Recognition of a Pseudomonas VbhA domain protein by a helical minibinder

The surface that the binder covers is almost entirely helical, with aromatic and aliphatic side chains lying among acidic and basic ones. It belongs to an antitoxin VbhA domain-containing protein from Pseudomonas, and its partner here is a minibinder of 81 residues.

Target sequence: MECKKDTAAMLEWRSRYLAEGILHEEDYDQALRSAEALEHSGVISASEWIEMVRLANTALLKLR

Starting binder: SPYTRREIRRVVVEVLDVVFEALLYGNKTFEELKEEVRDIVEEYGVDVDDMLESAEEMGVMSNPVAGSKLIKVLKEVKKDQ

Modelled complex:
């Protein structure tokens, strides 16, 4: 994994929740719970979970 | 409180992002993290008790390490007020 490569699960999660880099407030908590479920099941690492939450935060805060 | 639930949540999310940066990179002492969070809280003027209430409802609480870090930092900022 010499170049950064997202897992299929991370890409699917981004596609589902972060359309065009935007996350609306009514969807935020579910996006975080979905990401945590992936981490709890071992599908993503703790580091990937942190990055996904940061992506969700960025997407939420873009919308004014 | 003059702040809507939405406005409070957005400030908590800004704080969470600073906390997550610290968790990911490990490049800050707790005191440095607390000072950055205090600056955010003071900039917006949001009541820390309202922030704590909002934070406890967040999806991040499903992860106990990250959730407890966020709560701990906010409680320490409250103590310094």
């Amino acid at each position: 994994m010499e170049c950064k490569k997202d897992t299929a699960a991370m890409l699917e999660w981004r596609s589902r929740y972060l359309a065009e880099g935007i996350l609306h407030e009514e969807d935020y908590d579910q996006a975080l719970r979905s990401a945590e479920a992936l981490e709890h099941s071992g599908v993503i690492s703790a580091s990937e979970w942190i990055e996904m939450v940061r992506l969700a935060n960025t997407a939420l805060l873009k919308l004014r | 409180s003059p702040y809507t639930r939405r406005e409070i949540r957005r400030v908590v999310v800004e704080v969470l992002d600073v906390v997550f940066e610290a968790l990911l990179y490990g490049n800050k002492t707790f005191e440095e993290l607390k000072e950055e969070v205090r600056d955010i809280v003071e900039e917006y003027g949001v009541d820390v008790d309202d922030m704590l209430e909002s934070a406890e409802e967040m999806g991040v609480m499903s992860n106990p390490v990250a959730g407890s870090k966020l709560i701990k930092v906010l409680k320490e900022v409250k103590k310094d007020q």

At the start, the binder's first helix supplies most of the interface. Its V13 sits against target Y28, N57, L60 and L61, and its F20 against target W49, I50, V53 and R54. Salt bridges join binder R6 and R10 to target E25, binder R9 to target D29, and binder D17 to target R54. A binder loop and the fourth helix add contacts around target W49. All structures and outcomes below come from computational prediction of the complex, not from measurement.

1. Y25H is predicted to be neutral. The tyrosine, on the binder's first helix, only grazes target E51 and R54, and histidine makes no lasting contact at all. Binder E21 gains a salt bridge to target R54 and binder N63 meets target E36, with no net benefit. Position 25 appears peripheral, and the starting design remains the running best.

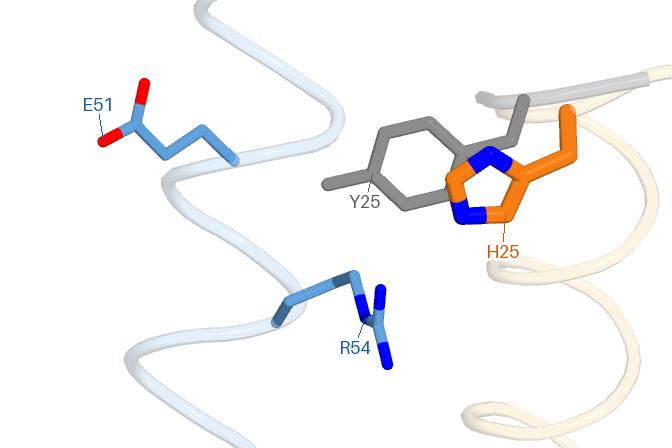
Y25H near target E51 and R54, with the old side chain in gray, the new one in orange and target residues in blue. Here and below, any dashes link polar atoms that lie close in one sampled model; the text goes by what most predictions agree on, which may be fewer bonds.

2. With R6F+L24Y+V60M, the modelled interface deteriorates. In the running best, binder R6 pairs with target E25, binder L24 rests on target I50 and E51, and binder V60 touches target W49. The variant has no reliably predicted placement. The loss of a charge pair or the added bulk could be responsible, but their effects cannot be separated.

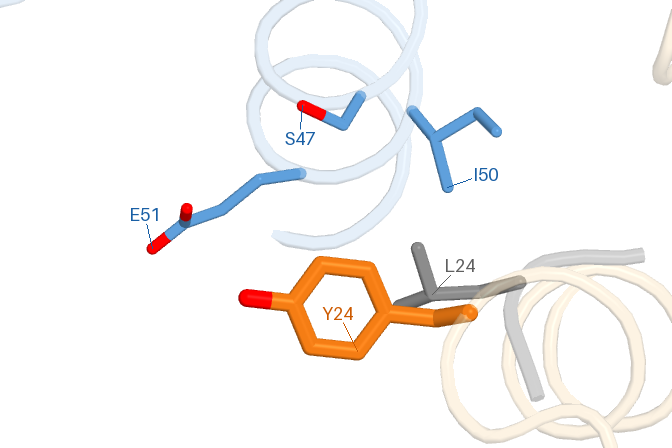
L24Y with target S47, I50 and E51.

3. F20I+G59P outperforms the starting design in silico. Isoleucine keeps the phenylalanine's contacts with target I50, V53 and R54 but gives up W49. In the loop, proline lies against target D29, L32 and R33, which glycine hardly reached. Binder S62 gains a hydrogen bond to target E36, while binder D17 loses its salt bridge and binder V60 and A66 leave target W49. Proline may add surface and stiffen the loop, though neither mutation is tested alone. Both are carried forward.

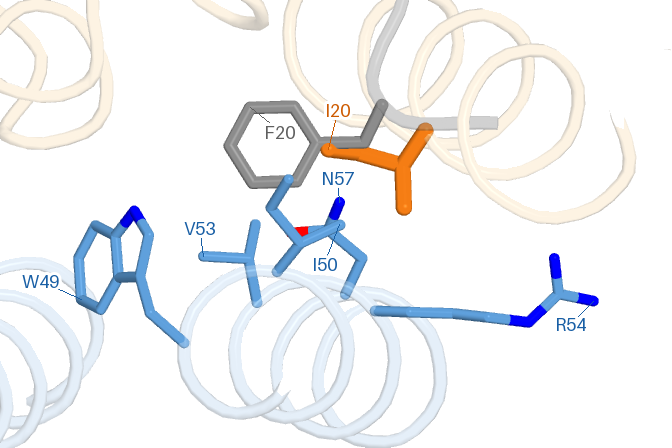
F20I among target W49, I50, V53, R54 and N57.

4. P59V leaves the modelled interface about as good as before. Valine still touches target L32 and R33, though not D29, and binder R6 and R10 each lose an interaction with target E25. The proline ring therefore seems dispensable when another compact nonpolar side chain takes its place. The running best keeps P59.

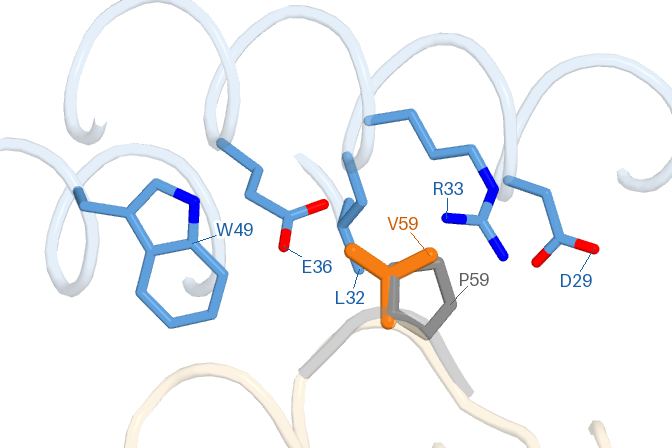
P59V with target D29, L32, R33, E36 and W49.

5. R10S+N63V is predicted to be strongly deleterious. Binder R10 forms a salt bridge with target E25, despite lying near the like charge of target R64, and binder N63 rests on target W49. No dependable complex emerges for the variant. Serine may be too short to reach the arginine's partners, or branched valine may suit the loop poorly.

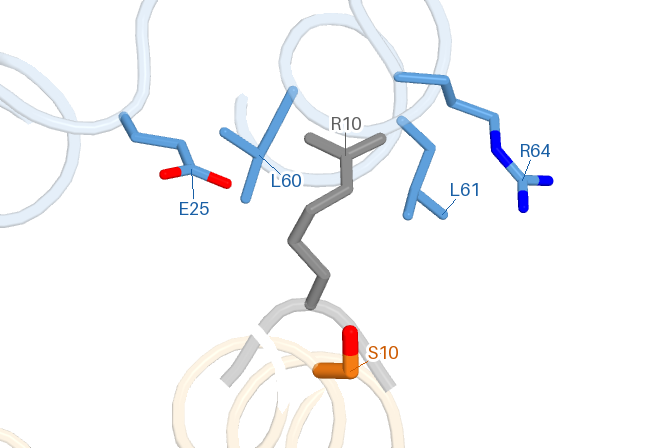
R10S beside target E25, L60, L61 and R64.

6. V13M+E21Q+E57Q underperforms by a wide margin in silico. Binder V13 is surrounded by target Y28, N57, L60 and L61, binder E21 lies against target R54, and binder E57, on the third helix, just brushes target R33. The variant's position on the target is uncertain. Methionine may crowd the valine's site, and both glutamines remove negative charge near target arginines.

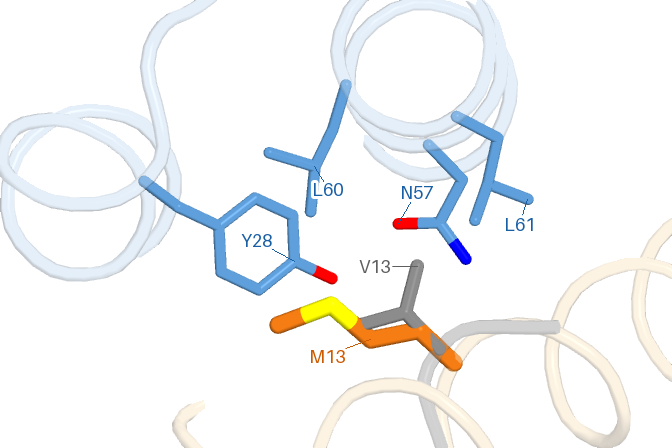
V13M among target Y28, N57, L60 and L61.

7. The modelled interface deteriorates sharply with E21D+P59S+N63F. The binder residues replaced touch target R54, the D29, L32 and R33 patch, and W49, respectively, and the new contacts cannot be assigned. Serine offers less nonpolar surface than proline or valine, and phenylalanine needs far more room than asparagine. Either might unsettle the loop, although the shorter acid could also contribute.

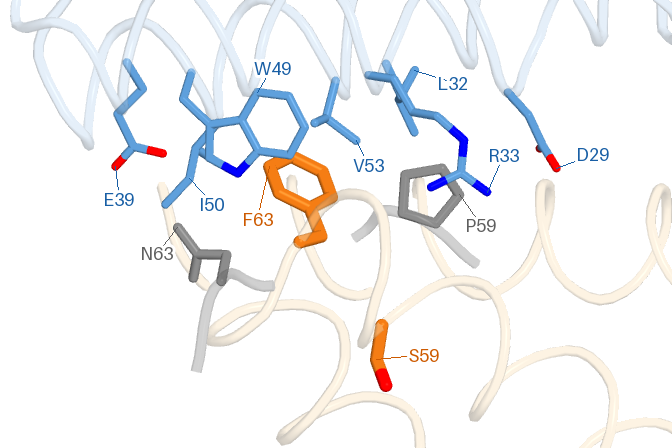
P59S and N63F laid onto the earlier design's pose, with target D29, L32, R33, E39, W49, I50 and V53.

8. V13W+I20T+S62D falls far below the running best in silico, and the prediction settles on no clear arrangement. Each mutation has a plausible cost. Tryptophan is much larger than the valine beside target N57, L60 and L61; threonine brings a hydroxyl toward target I50 and V53; and aspartate puts a negative charge where serine forms a hydrogen bond with target E36.

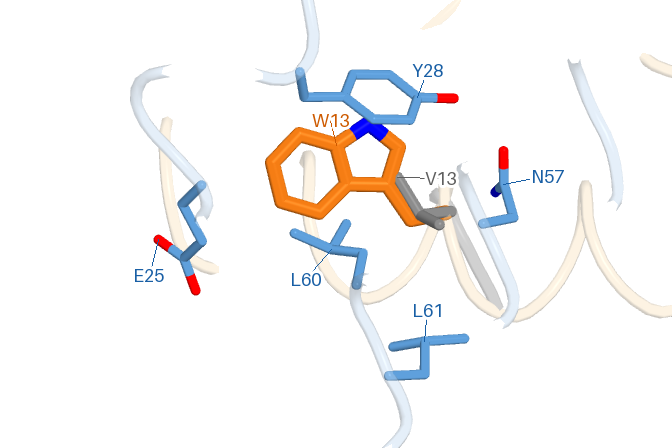
V13W with target E25, Y28, N57, L60 and L61.

9. D17F is predicted to be deleterious. The aspartate lies midway along the binding face of the first helix, against target N57, and with phenylalanine there the binder cannot be placed with any certainty. Because this mutation stands alone, the loss belongs to position 17. A large ring probably fits poorly beside the polar side chains of target N57 and R54.

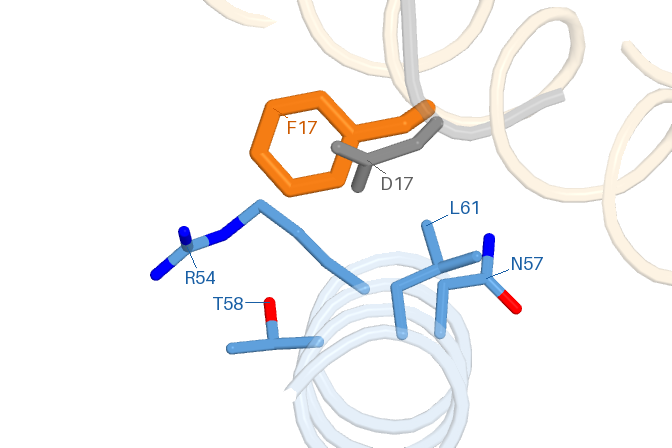
D17F near target R54, N57, T58 and L61.

10. With E14K, the modelled interface improves. Glutamate and lysine both lie against target L61, so the direct contact does not explain the gain. Elsewhere, binder V60 returns to target W49 and binder R10 no longer rests against target E25. The charge reversal may suit a target that is acidic overall, although no new salt bridge appears. K14 joins the running best.

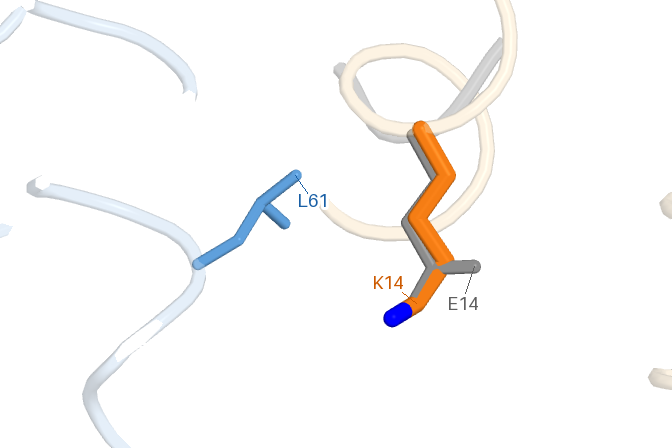
E14K next to target L61.

11. L16Y+D17P+P59V performs far worse in silico and yields no trustworthy docking geometry. In the running best, binder L16 skims target Y28, V53 and N57, and binder D17 touches target N57. Since P59V alone was neutral earlier, suspicion falls on the first helix, where proline would interrupt backbone hydrogen bonding and tyrosine might lack room.

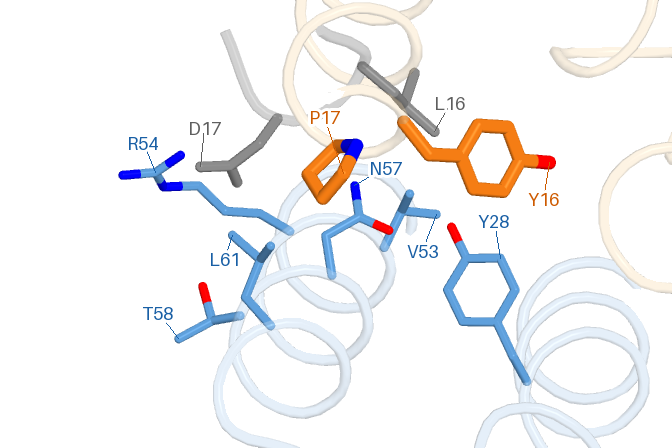
D17P and L16Y with target Y28, V53, R54, N57, T58 and L61.

12. A large deterioration is predicted for V13M+S62Y. Binder V13 normally meets target N57, L60 and L61, while the small S62 of the binder loop forms a hydrogen bond to target E36. The variant's own contacts are unresolved. Methionine at position 13 again accompanies a heavy loss, which suggests limited space, but the bulky tyrosine could equally be at fault.

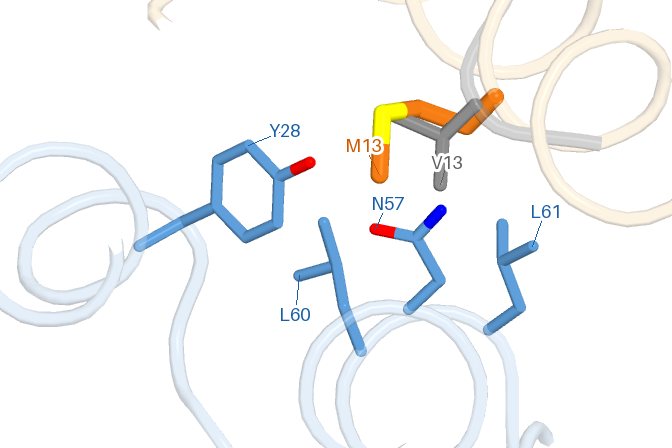
V13M beside target Y28, N57, L60 and L61.

13. K14R+K75R makes no appreciable difference in silico. Arginine at position 14 rests on target L61 as lysine does, and position 75, on the binder's fourth helix, has no persistent target contact in either form. Binder V60 loses touch with target W49 at no evident cost. Either long basic side chain seems to serve at position 14, and the running best is unchanged.

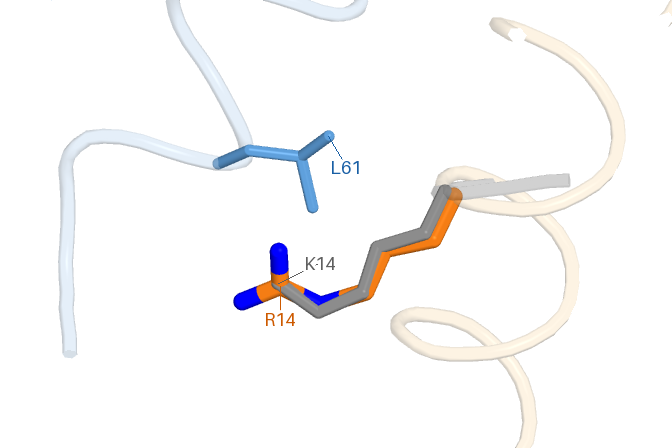
K14R next to target L61.

14. R10Q+I20L+S62A is predicted to be strongly beneficial. Binder R10 formed hydrogen bonds to the backbone of target L60 and L63 but sat close to target R64; glutamine lies against target L61 and R64, presumably without the repulsion. Leucine keeps target I50, V53 and R54 and also reaches W49. Alanine gives up the serine's hydrogen bond to target E36. Meanwhile, binder D17 gains a salt bridge to target R54 and a hydrogen bond to target N57, binder E21 meets target R54, and binder M58 leaves target Y28. The credit cannot be divided, and all three mutations are carried forward.

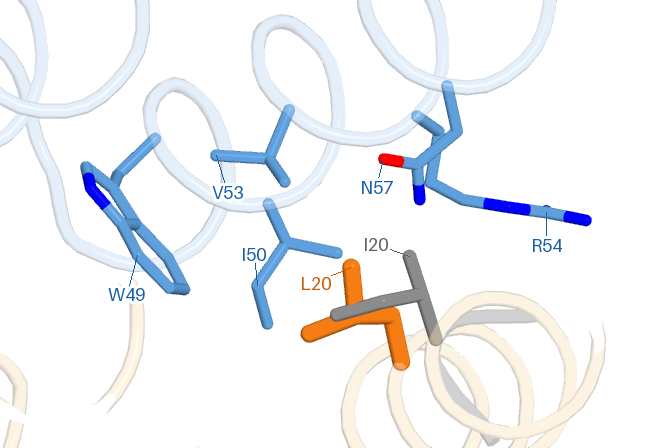
I20L among target W49, I50, V53, R54 and N57.

15. With R9D+L16K+L20E, the modelled interface deteriorates severely, and no well-defined complex remains. Aspartate replaces the binder arginine that pairs with target D29, probably turning attraction into repulsion. The other mutations put charges where leucines face target Y28, W49, I50 and V53, a surface that would offer little compensation for stripping water from a charged group.

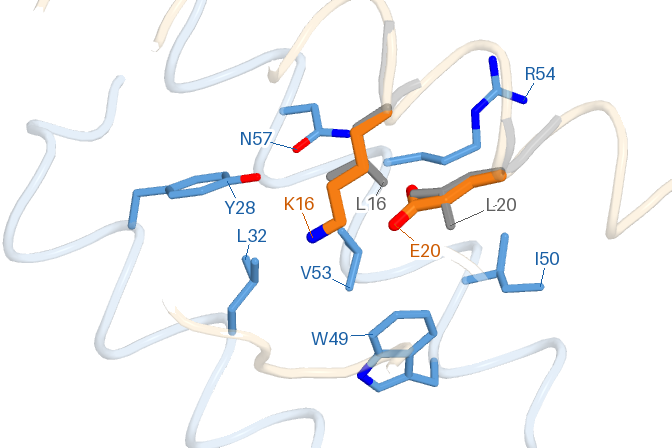
L20E and L16K laid onto the earlier design's pose, with target Y28, L32, W49, I50, V53, R54 and N57.

16. V13A+E21D+L24M greatly underperforms in silico. Alanine touches target N57 and forms a backbone hydrogen bond with it, but loses the valine's contacts with target Y28, L60 and L61. Binder D21 forms a salt bridge with target R54, and binder M24 keeps target I50 but not S47. Binder Q10 gains hydrogen bonds to the target backbone, while binder D17 and N63 lose theirs to target N57 and E36, and binder K14 leaves target L61. An underfilled site at position 13 is a likely cause, though it is not isolated.

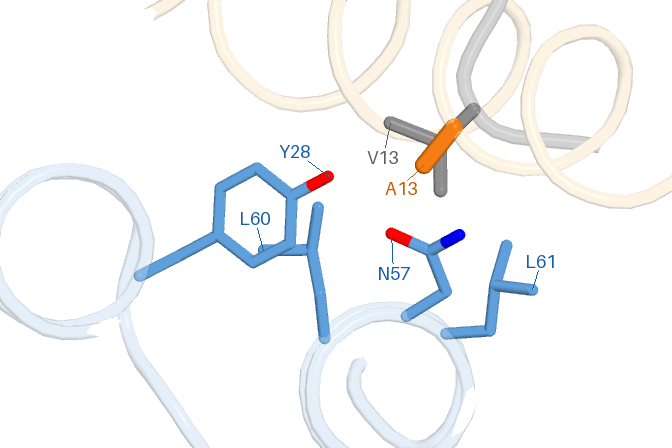
V13A among target Y28, N57, L60 and L61.

17. L20D alone is predicted to be highly deleterious. Leucine covers target W49, I50, V53 and R54, whereas the aspartate variant finds no reliable fit. Even with target R54 nearby as a possible partner, a short acid appears unable to replace nonpolar packing on this patch.

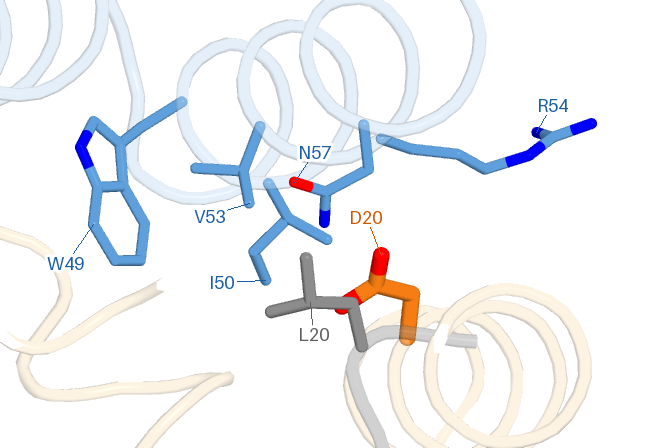
L20D with target W49, I50, V53, R54 and N57.

18. The modelled interface is much poorer with Q10F+L20E+A66V. Phenylalanine trades target L61 for L60 and stays beside R64, while valine adds target I50 to the alanine's contact with W49. Glutamate loses target W49 and forms a hydrogen bond to target N57, as binder D17 loses its own; the bond from binder N63 to target E36 also goes. Burial of an acid at position 20 would fit the L20D result, though the other mutations may share the blame.

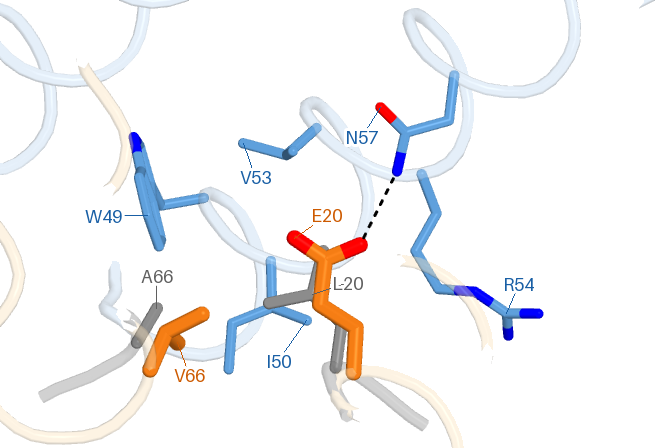
L20E and A66V with target W49, I50, V53, R54 and N57.

The overall best is variant 14, which differs from the start by R10Q+E14K+F20L+G59P+S62A. It far outperforms the starting design in silico, and its interface is predicted with confidence.

Final binder: SPYTRREIRQVVVKVLDVVLEALLYGNKTFEELKEEVRDIVEEYGVDVDDMLESAEEMPVMANPVAGSKLIKVLKEVKKDQ

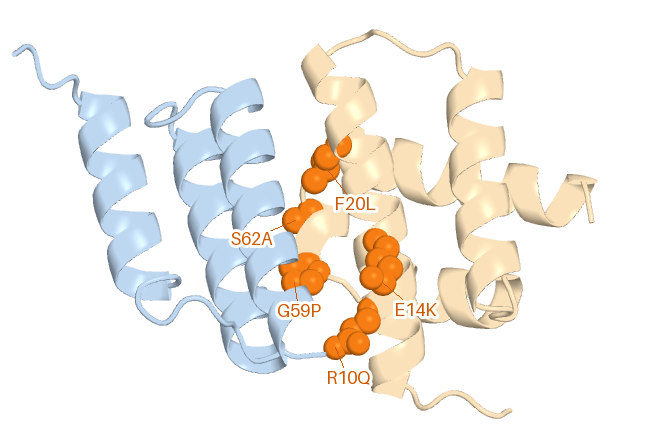
The whole final complex, with the target in pale blue, the binder in pale orange and side chains that differ from the start as orange spheres.

The predictions favor a binder helix with medium-sized nonpolar side chains at positions 13 and 20: valine against target Y28, N57, L60 and L61, and leucine across target W49, I50, V53 and R54. Between them, an aspartate at position 17 engages target R54 and N57. Around this core, the best design has R9 paired with target D29, an uncharged Q10 beside target R64, and a basic residue at position 14 over target L61. In the binder loop, proline or valine serves at position 59 near target L32, while binder V60, N63 and A66 gather around target W49. Binder positions 25 and 75 appear to matter little.

The clearest things to avoid, each shown by a single mutation, are aspartate at position 20 and phenylalanine at position 17. On the weaker evidence of combined mutations, the predictions also disfavor enlarging or shrinking binder V13, other polar residues at position 20, proline within the first helix, bulky rings at loop positions 62 and 63, and acids facing target D29 or E36.